# Designing a minibinder against a bacterial sterol-binding protein

Target sequence: MLGAFEPGGEKAQKGNGGDGLTVKTVFDRLPEAFQADRAAGVDVVFQFHISGPDGGSWYATVKEGSCSVTRGTHESPTSTIKMADADFVKLIKGELNAMKAFTTGKLMVEGDLMKSQLVEKLFKF

Starting minibinder sequence: EEEEEEEEIEIAKKFKSPEEVRALMTINKMAKAIRIVLNKDSENAEEVRKEAKRTEERNKRIFKIYEKLKKQ

A model of the two together, with the target as the first chain:
Amino acid sequence: MLGAFEPGGEKAQKGNGGDGLTVKTVFDRLPEAFQADRAAGVDVVFQFHISGPDGGSWYATVKEGSCSVTRGTHESPTSTIKMADADFVKLIKGELNAMKAFTTGKLMVEGDLMKSQLVEKLFKF
Amino acid sequence: EEEEEEEEIEIAKKFKSPEEVRALMTINKMAKAIRIVLNKDSENAEEVRKEAKRTEERNKRIFKIYEKLKKQ
Repeated sequence: MLGAFEPGGEKAQKGNGGDGLTVKTVFDRLPEAFQADRAAGVDVVFQFHISGPDGGSWYATVKEGSCSVTRGTHESPTSTIKMADADFVKLIKGELNAMKAFTTGKLMVEGDLMKSQLVEKLFKF
Repeated sequence: EEEEEEEEIEIAKKFKSPEEVRALMTINKMAKAIRIVLNKDSENAEEVRKEAKRTEERNKRIFKIYEKLKKQ
């Protein structure tokens, strides 16, 4: 197998929040968007299945005033969100609205949707 | 303006339950928060916040439209 010889260093990012944004980067930074100290009494797991070559699976665990993100598939998530990698990046960039993505089949949500709304107070902005 | 409202009505008509709409509002709020965090130190940070607020207000309008349609 040809070794994946990495180019020297990471490609320089273009502008603010530009083409350097990846699905992995989003999940690496996701806990920073959380105000988990407002999460008293909230105990939920959100599973993300992102398809495509730059995709993967991560789950966010919110409980006991904290939020963590783990790569992988949880045994019993509260709810599951499914999107293609390119669409997920557009969602984060503000180029795709989740409601429109849902109505056009680009975003799927499964599981206990009622508990999902408990998390809305936890995002900082 | 009237075209944006008509699109919002068309989107609202496609939802089957209030749980779907609330989950999607939560996902949009997550996306907003992540975008703001990613841009917090950029010179575009204030514009990102303003754009995210406009999107959130639109999502709230869609939910209100859905609620009105449901009561009919």

All structures and binding outcomes here are computed, not measured.

## The binder's second helix and the loop before it

Should I expect F15->H + V37->L + L38->I to leave binding intact, or change it? The prediction is a change for the worse. In the binder's loop, H15 keeps phenylalanine's contacts with target M99, F102 and T103, but is more polar. In helix 2, L37 adds a contact with target R29, while I38 largely withdraws from target L21 and R29. Poorer hydrophobic contact at 15 or 38 could be responsible, though neither is isolated.

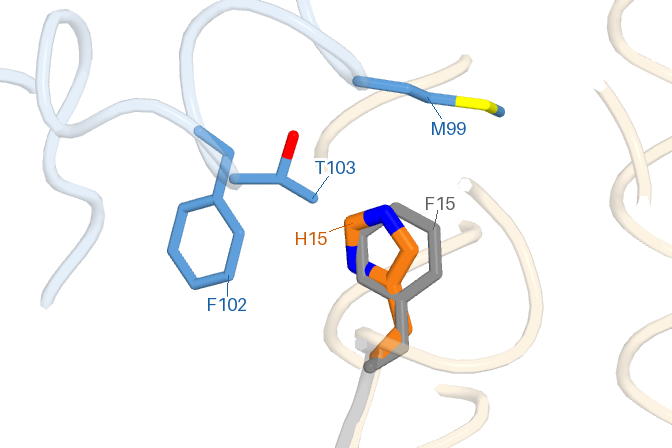
F15->H beside target M99, F102 and T103, with the old side chain gray, the new one orange and target residues blue. Only one of the repeated predictions is pictured each time, with dashes for its possible hydrogen bonds; the text counts only contacts that most of the models share.

So if I introduce A33->I + R35->F + L38->W, does binding go down? No, it is predicted to hold steady. I33 extends from target F123 to target A33 and F125, and W38 additionally covers target G20 and T25. F35 reaches target L21 but loses arginine's hydrogen bond to the target's K93 backbone. Gains and losses may cancel, and the starting design stays.

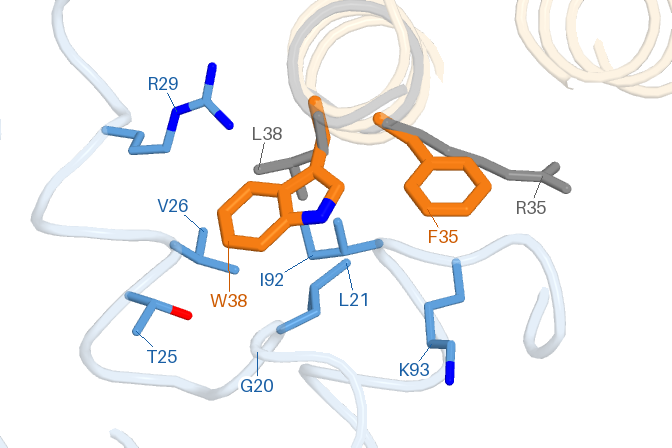
L38->W and R35->F near target L21, T25, R29, I92 and K93.

Could T26->G boost the binder's affinity? Yes, the prediction is a boost, making this the best design so far. Threonine in helix 2 rests against target V119, whereas glycine only grazes V119 and E120. Meanwhile, binder L24 gains contact with target L107, and binder K29 and A52 with target F125, which binder R49 leaves. Glycine usually destabilizes helices, but removing the side chain may let this one settle more comfortably against the target.

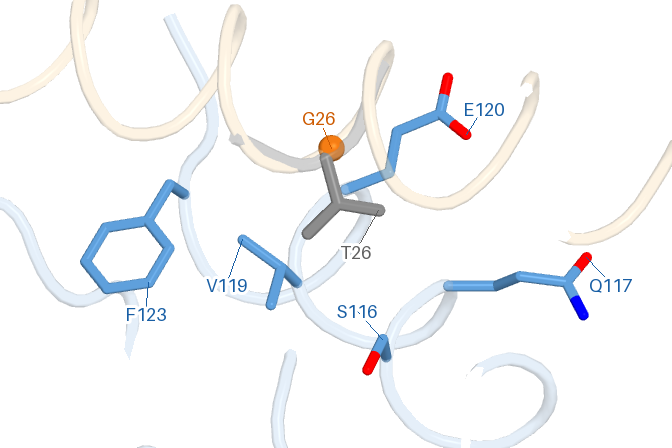
T26->G facing target V119, E120 and F123.

If the binder carried N28->Q + R35->N, would its binding get stronger? Yes, it is expected to, and both mutations join the best design so far. The longer Q28 keeps the hydrogen bond to the target's A98 backbone but drops the one to target N97. The shorter N35 moves its backbone hydrogen bond from target K93 to I92. These neutral amides may suit the exposed backbone, though the credit cannot be divided between them.

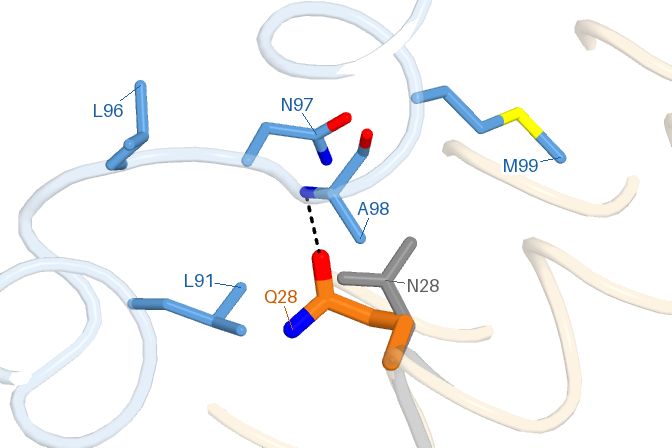
N28->Q beside target N97, A98 and M99.

Does L24->P + K32->N + K53->R improve binding, or is it a liability? Neither; it is predicted to be neutral and is not kept. P24 holds on to target A98 and F102, trading L107 for M99. N32 stays against target F125, which R53 in helix 3 now also meets. Proline normally strains a helix, and the contacts do not explain why it is tolerated here.

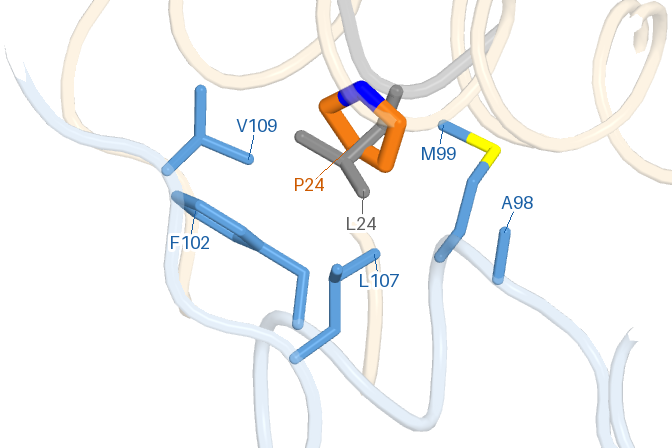
L24->P near target A98, M99, F102 and L107.

Should I expect K32->N alone to preserve binding, or change it? Predicted binding stays intact, and the best design so far keeps K32. Asparagine touches target F125 as lysine does, and binder N35 picks up target K93. In this design, position 32 appears to need neither lysine's length nor its charge.

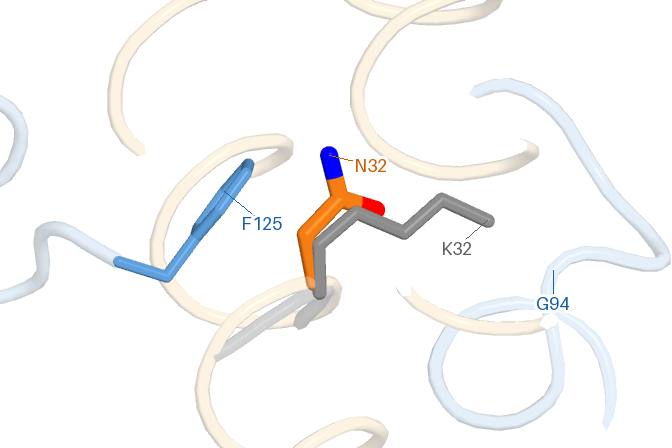
K32->N near target G94 and F125.

So if I introduce E20->Q, does binding drop? No, it holds steady in the prediction, and E20 stays. Glutamine, early in helix 2, keeps the contact with target F102 and adds L113, while binder F15 and L24 lose some contacts. Glutamate has no salt bridge here, which may be why its charge is dispensable.

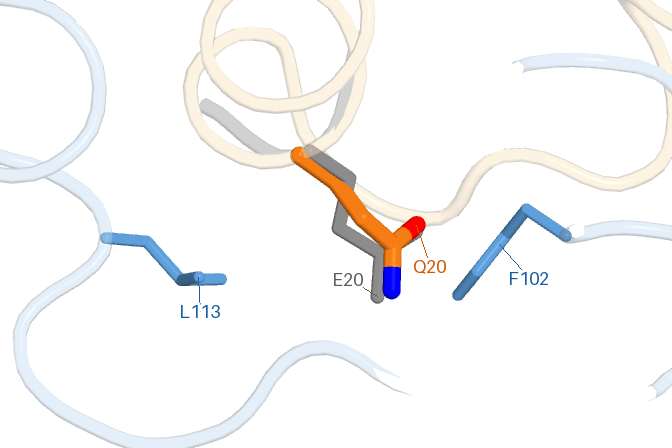
E20->Q beside target F102 and L113.

## The central helix and its neighbors

Could K29->G + E51->P + R58->A strengthen the interaction? No, it is predicted to reduce binding. Binder K29 lies along target E120, K124 and F125, and glycine keeps none of those contacts. In helix 3, P51 moves closer to target G94, while A58, like arginine, only brushes target N97. Losing the lysine is a plausible cause, but so is placing glycine and proline inside helices.

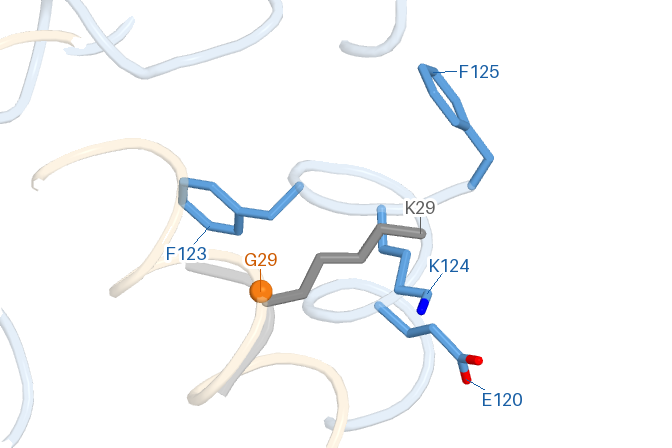
K29->G near target E120, K124 and F125.

If the binder carried L24->I + Q28->Y, would it bind more tightly? No, modelled binding weakens instead. I24 adds target M99 and V109 to leucine's contacts. Y28 spreads over target L91, N97, A98 and M99 but loses the hydrogen bond to the A98 backbone, and binder I27 leaves target L107. The wider contact may not repay the lost bond, although the two mutations are not separated.

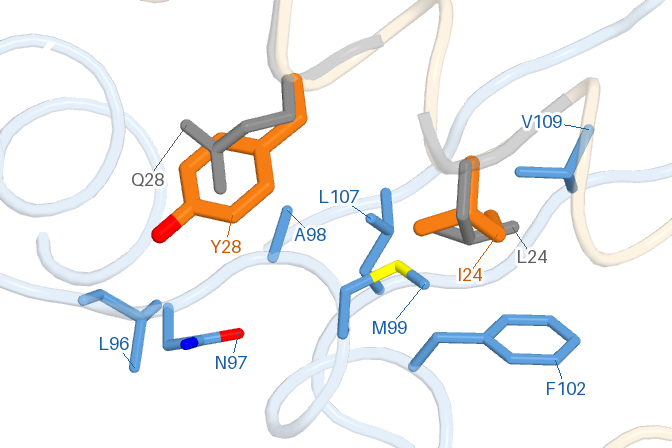
L24->I and Q28->Y near target N97, A98, M99, F102 and L107.

Does A31->V + I62->W help binding, or is it a liability? It is predicted to be a severe liability. V31 puts a branched side chain against target L91 and I92, where alanine already fits. W62 in helix 3 extends from target M99 to N97 and K100, while binder I11 loses M99 and binder L24 loses target A98 and L107. Crowding at either site could be displacing the neighbors.

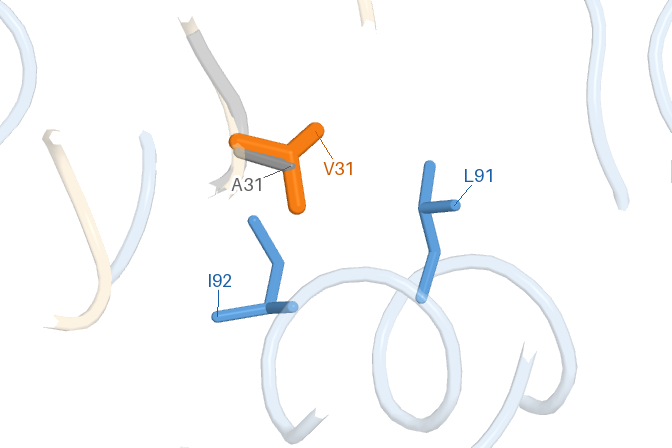
A31->V against target L91 and I92.

Should I expect E7->S + E19->Q + A33->R to leave binding as it is, or alter it? It is expected to stay about the same, so the variant is set aside. S7 in helix 1 gives up the salt bridge to target K100. Q19 adds target L113 alongside M114, and R33 reaches target Q35 and hydrogen bonds to the target's A33 backbone. Either the salt bridge matters little or the new contacts offset it.

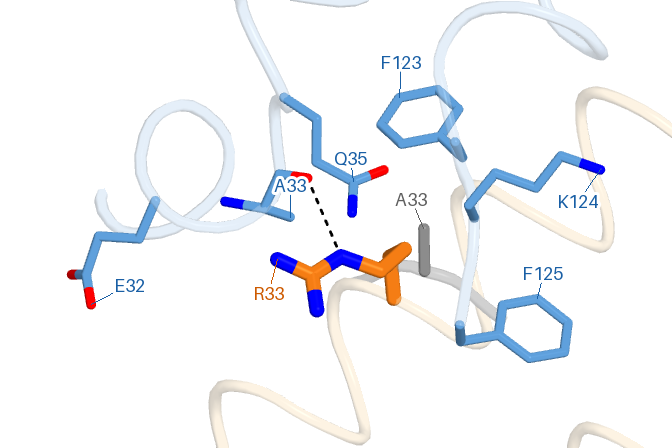
A33->R near target A33, Q35 and F123.

So if I introduce N35->F + I36->V + E56->L, does binding fall? No, predicted binding stays level, and nothing is carried forward. F35 lies against target I92 and K93 without asparagine's hydrogen bond, and V36 still touches target F125. L56 in helix 3 removes a negative charge near target E120 and also meets F125. Relief of that repulsion might balance the lost bond.

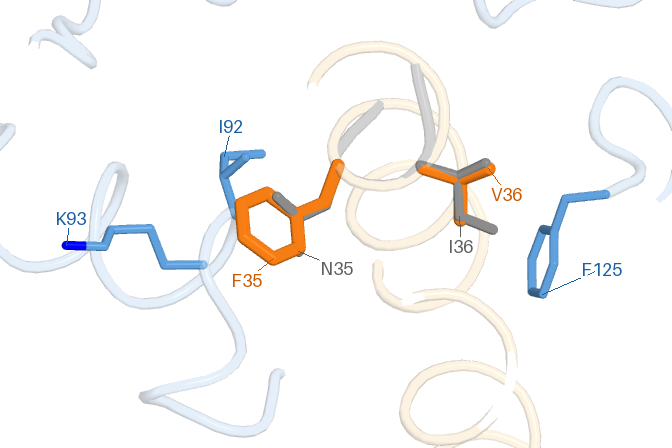
N35->F and I36->V near target I92, K93 and F125.

## The surface around target I92 to T103

Could E5->L + I34->V + E51->R raise affinity? Yes, it is predicted to, and all three enter the best design so far. L5, like glutamate, makes no lasting target contact. The smaller V34 keeps target L30 and I92 but releases V26, while R51 settles against target G94. Binder K29 also gains a hydrogen bond to the target's F125 backbone. A subtle reseating may explain the gain, but no mutation is isolated.

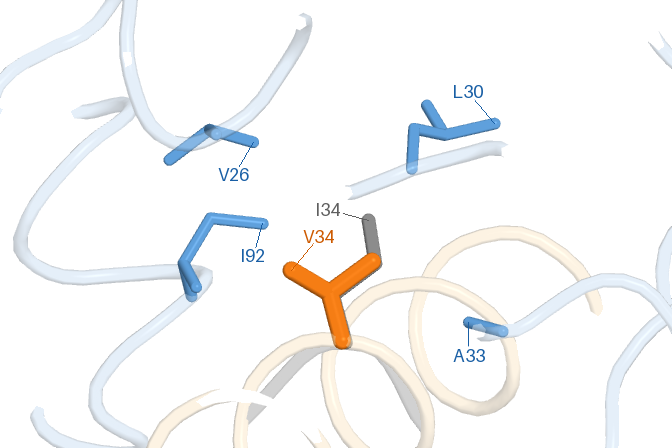
I34->V among target V26, L30 and I92.

If the binder carried R51->F, would binding get stronger? No, it is predicted to weaken. Phenylalanine still touches target G94, but binder K29 loses its hydrogen bond to target F125, and binder N35 loses contact with target K93. Arginine's flexibility or positive charge may suit this loop, which includes target E95, better than a ring does, though no salt bridge is seen.

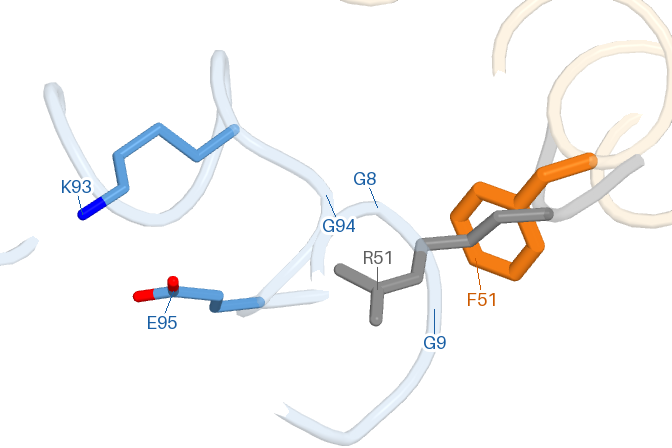
R51->F near target K93, G94 and E95.

Does I11->E + N59->D improve binding, or harm it? Predicted binding suffers greatly. E11 in helix 1 keeps target M99 and K100, adds T103 and hydrogen bonds to the K100 backbone. D59 retains asparagine's hydrogen bond to target N97 and its contact with M99. Both mutations put negative charge beside this hydrophobic methionine, and the cost of shielding charges from water may outweigh the added contacts.

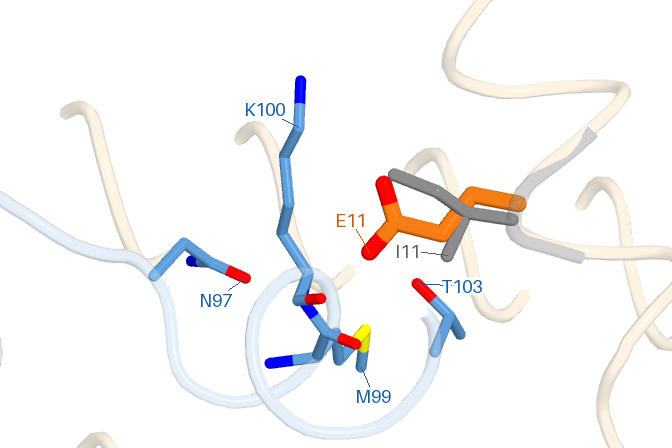
I11->E beside target M99, K100 and T103.

Should I expect L24->V + Q28->N + T55->A to maintain binding, or change it? The computed change is for the worse. V24 gains target A98 but loses L107, N28 lacks glutamine's hydrogen bond to the A98 backbone, and A55 loses a faint contact with target N97. Asparagine makes that A98 bond in the starting design, so its absence here may reflect altered surroundings rather than length alone.

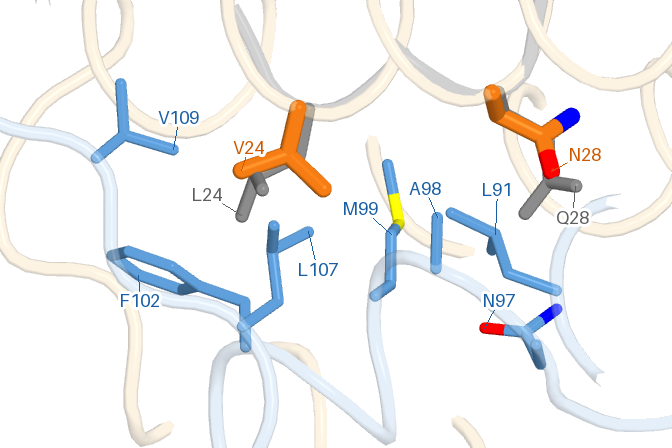
L24->V and Q28->N near target A98, M99, F102 and L107.

## The target's C-terminal tail and adjoining surface

So if I introduce K29->Q + N35->K, does binding go down? Yes, it is predicted to drop sharply. Q29 removes a positive charge near target R38 but shifts its backbone hydrogen bond from target F125 to F123. K35 keeps the bond to the target's K93 backbone and loses the one to I92. Since position 35 tolerates phenylalanine in other variants, suspicion leans toward losing K29, whose charge could complement target E120 and the C-terminus.

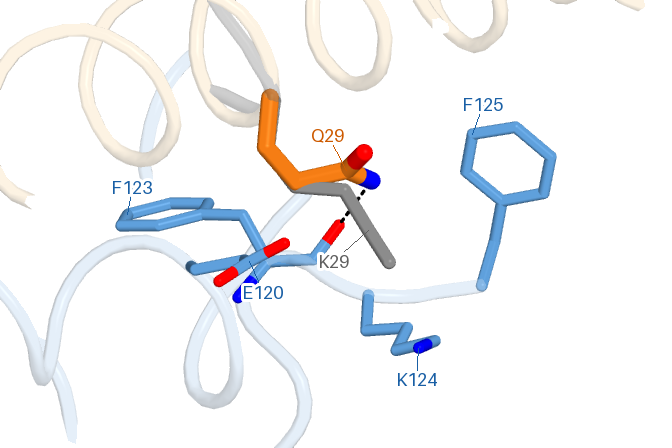
K29->Q beside target E120, F123, K124 and F125.

Could A33->I alone boost affinity? No, it lowers predicted binding. Isoleucine adds target A33, K124 and F125 to alanine's contact with F123, but binder V34 loses target L30 and binder E19 loses target L113. The branched side chain may nudge the helix out of place. Isoleucine and arginine both appear here in earlier neutral variants, so the cost probably depends on the accompanying residues.

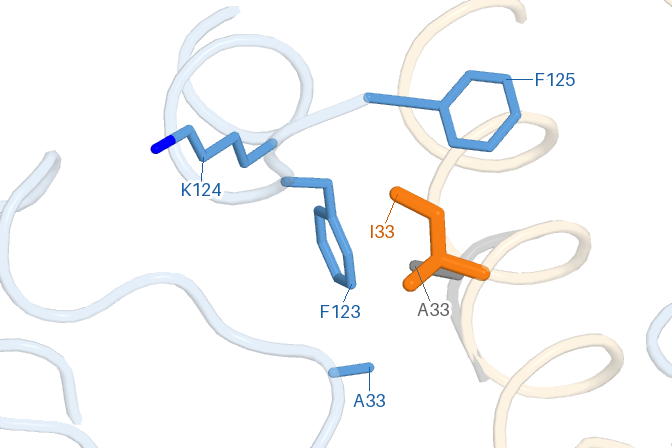
A33->I near target A33, F123, K124 and F125.

If the binder carried K32->Y + V37->T, would its binding strengthen? No, it is expected to weaken. Y32 still touches target F125, but both it and binder K29 lack the hydrogen bonds to that residue's backbone seen in the best design so far. The more polar T37 keeps target E32 but loses target A33. Since asparagine is tolerated at 32 earlier, tyrosine's bulk or the change at 37 may matter more than the missing charge.

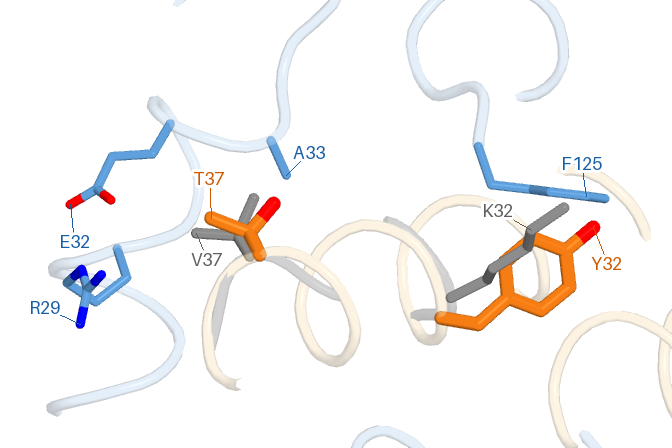
V37->T and K32->Y near target E32, A33 and F125.

## What this target wants from a binder

The best design overall carries E5->L + T26->G + N28->Q + I34->V + R35->N + E51->R, and its predicted binding is far better than the starting design's.

Final sequence: EEEELEEEIEIAKKFKSPEEVRALMGIQKMAKAVNIVLNKDSENAEEVRKRAKRTEERNKRIFKIYEKLKKQ

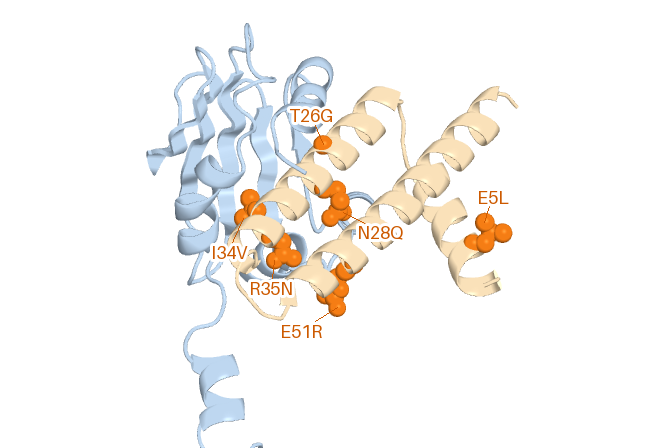
The final complex, with the target pale blue, the binder pale orange and side chains that differ from the start as orange spheres.

The predictions favor a closely seated second helix with a hydrophobic face. Binder L24, I27 and M30 meet target F102, L107, I81, F48 and F123, while binder V34, V37 and L38 continue along target L30, A33 and L21. Binder I11, F15, M25 and I62 surround target M99. Small side chains are favored at binder 26, 31 and 33, most clearly glycine at 26.

Among polar binder residues, the predictions favor Q28 and N35 bonding to the target's backbone, neutral N59 beside target N97, K29 at the tail and R51 by target G94. Binder 20 and 32 each tolerate an amide.

The predictions argue against adding negative charge beside target M99, enlarging binder 31 and 62 together, replacing K29, or putting phenylalanine at 51. Most of these warnings come from combined mutations, so individual blame is uncertain. Extra contacts alone are a poor guide here: the fit of the whole helix appears to matter more.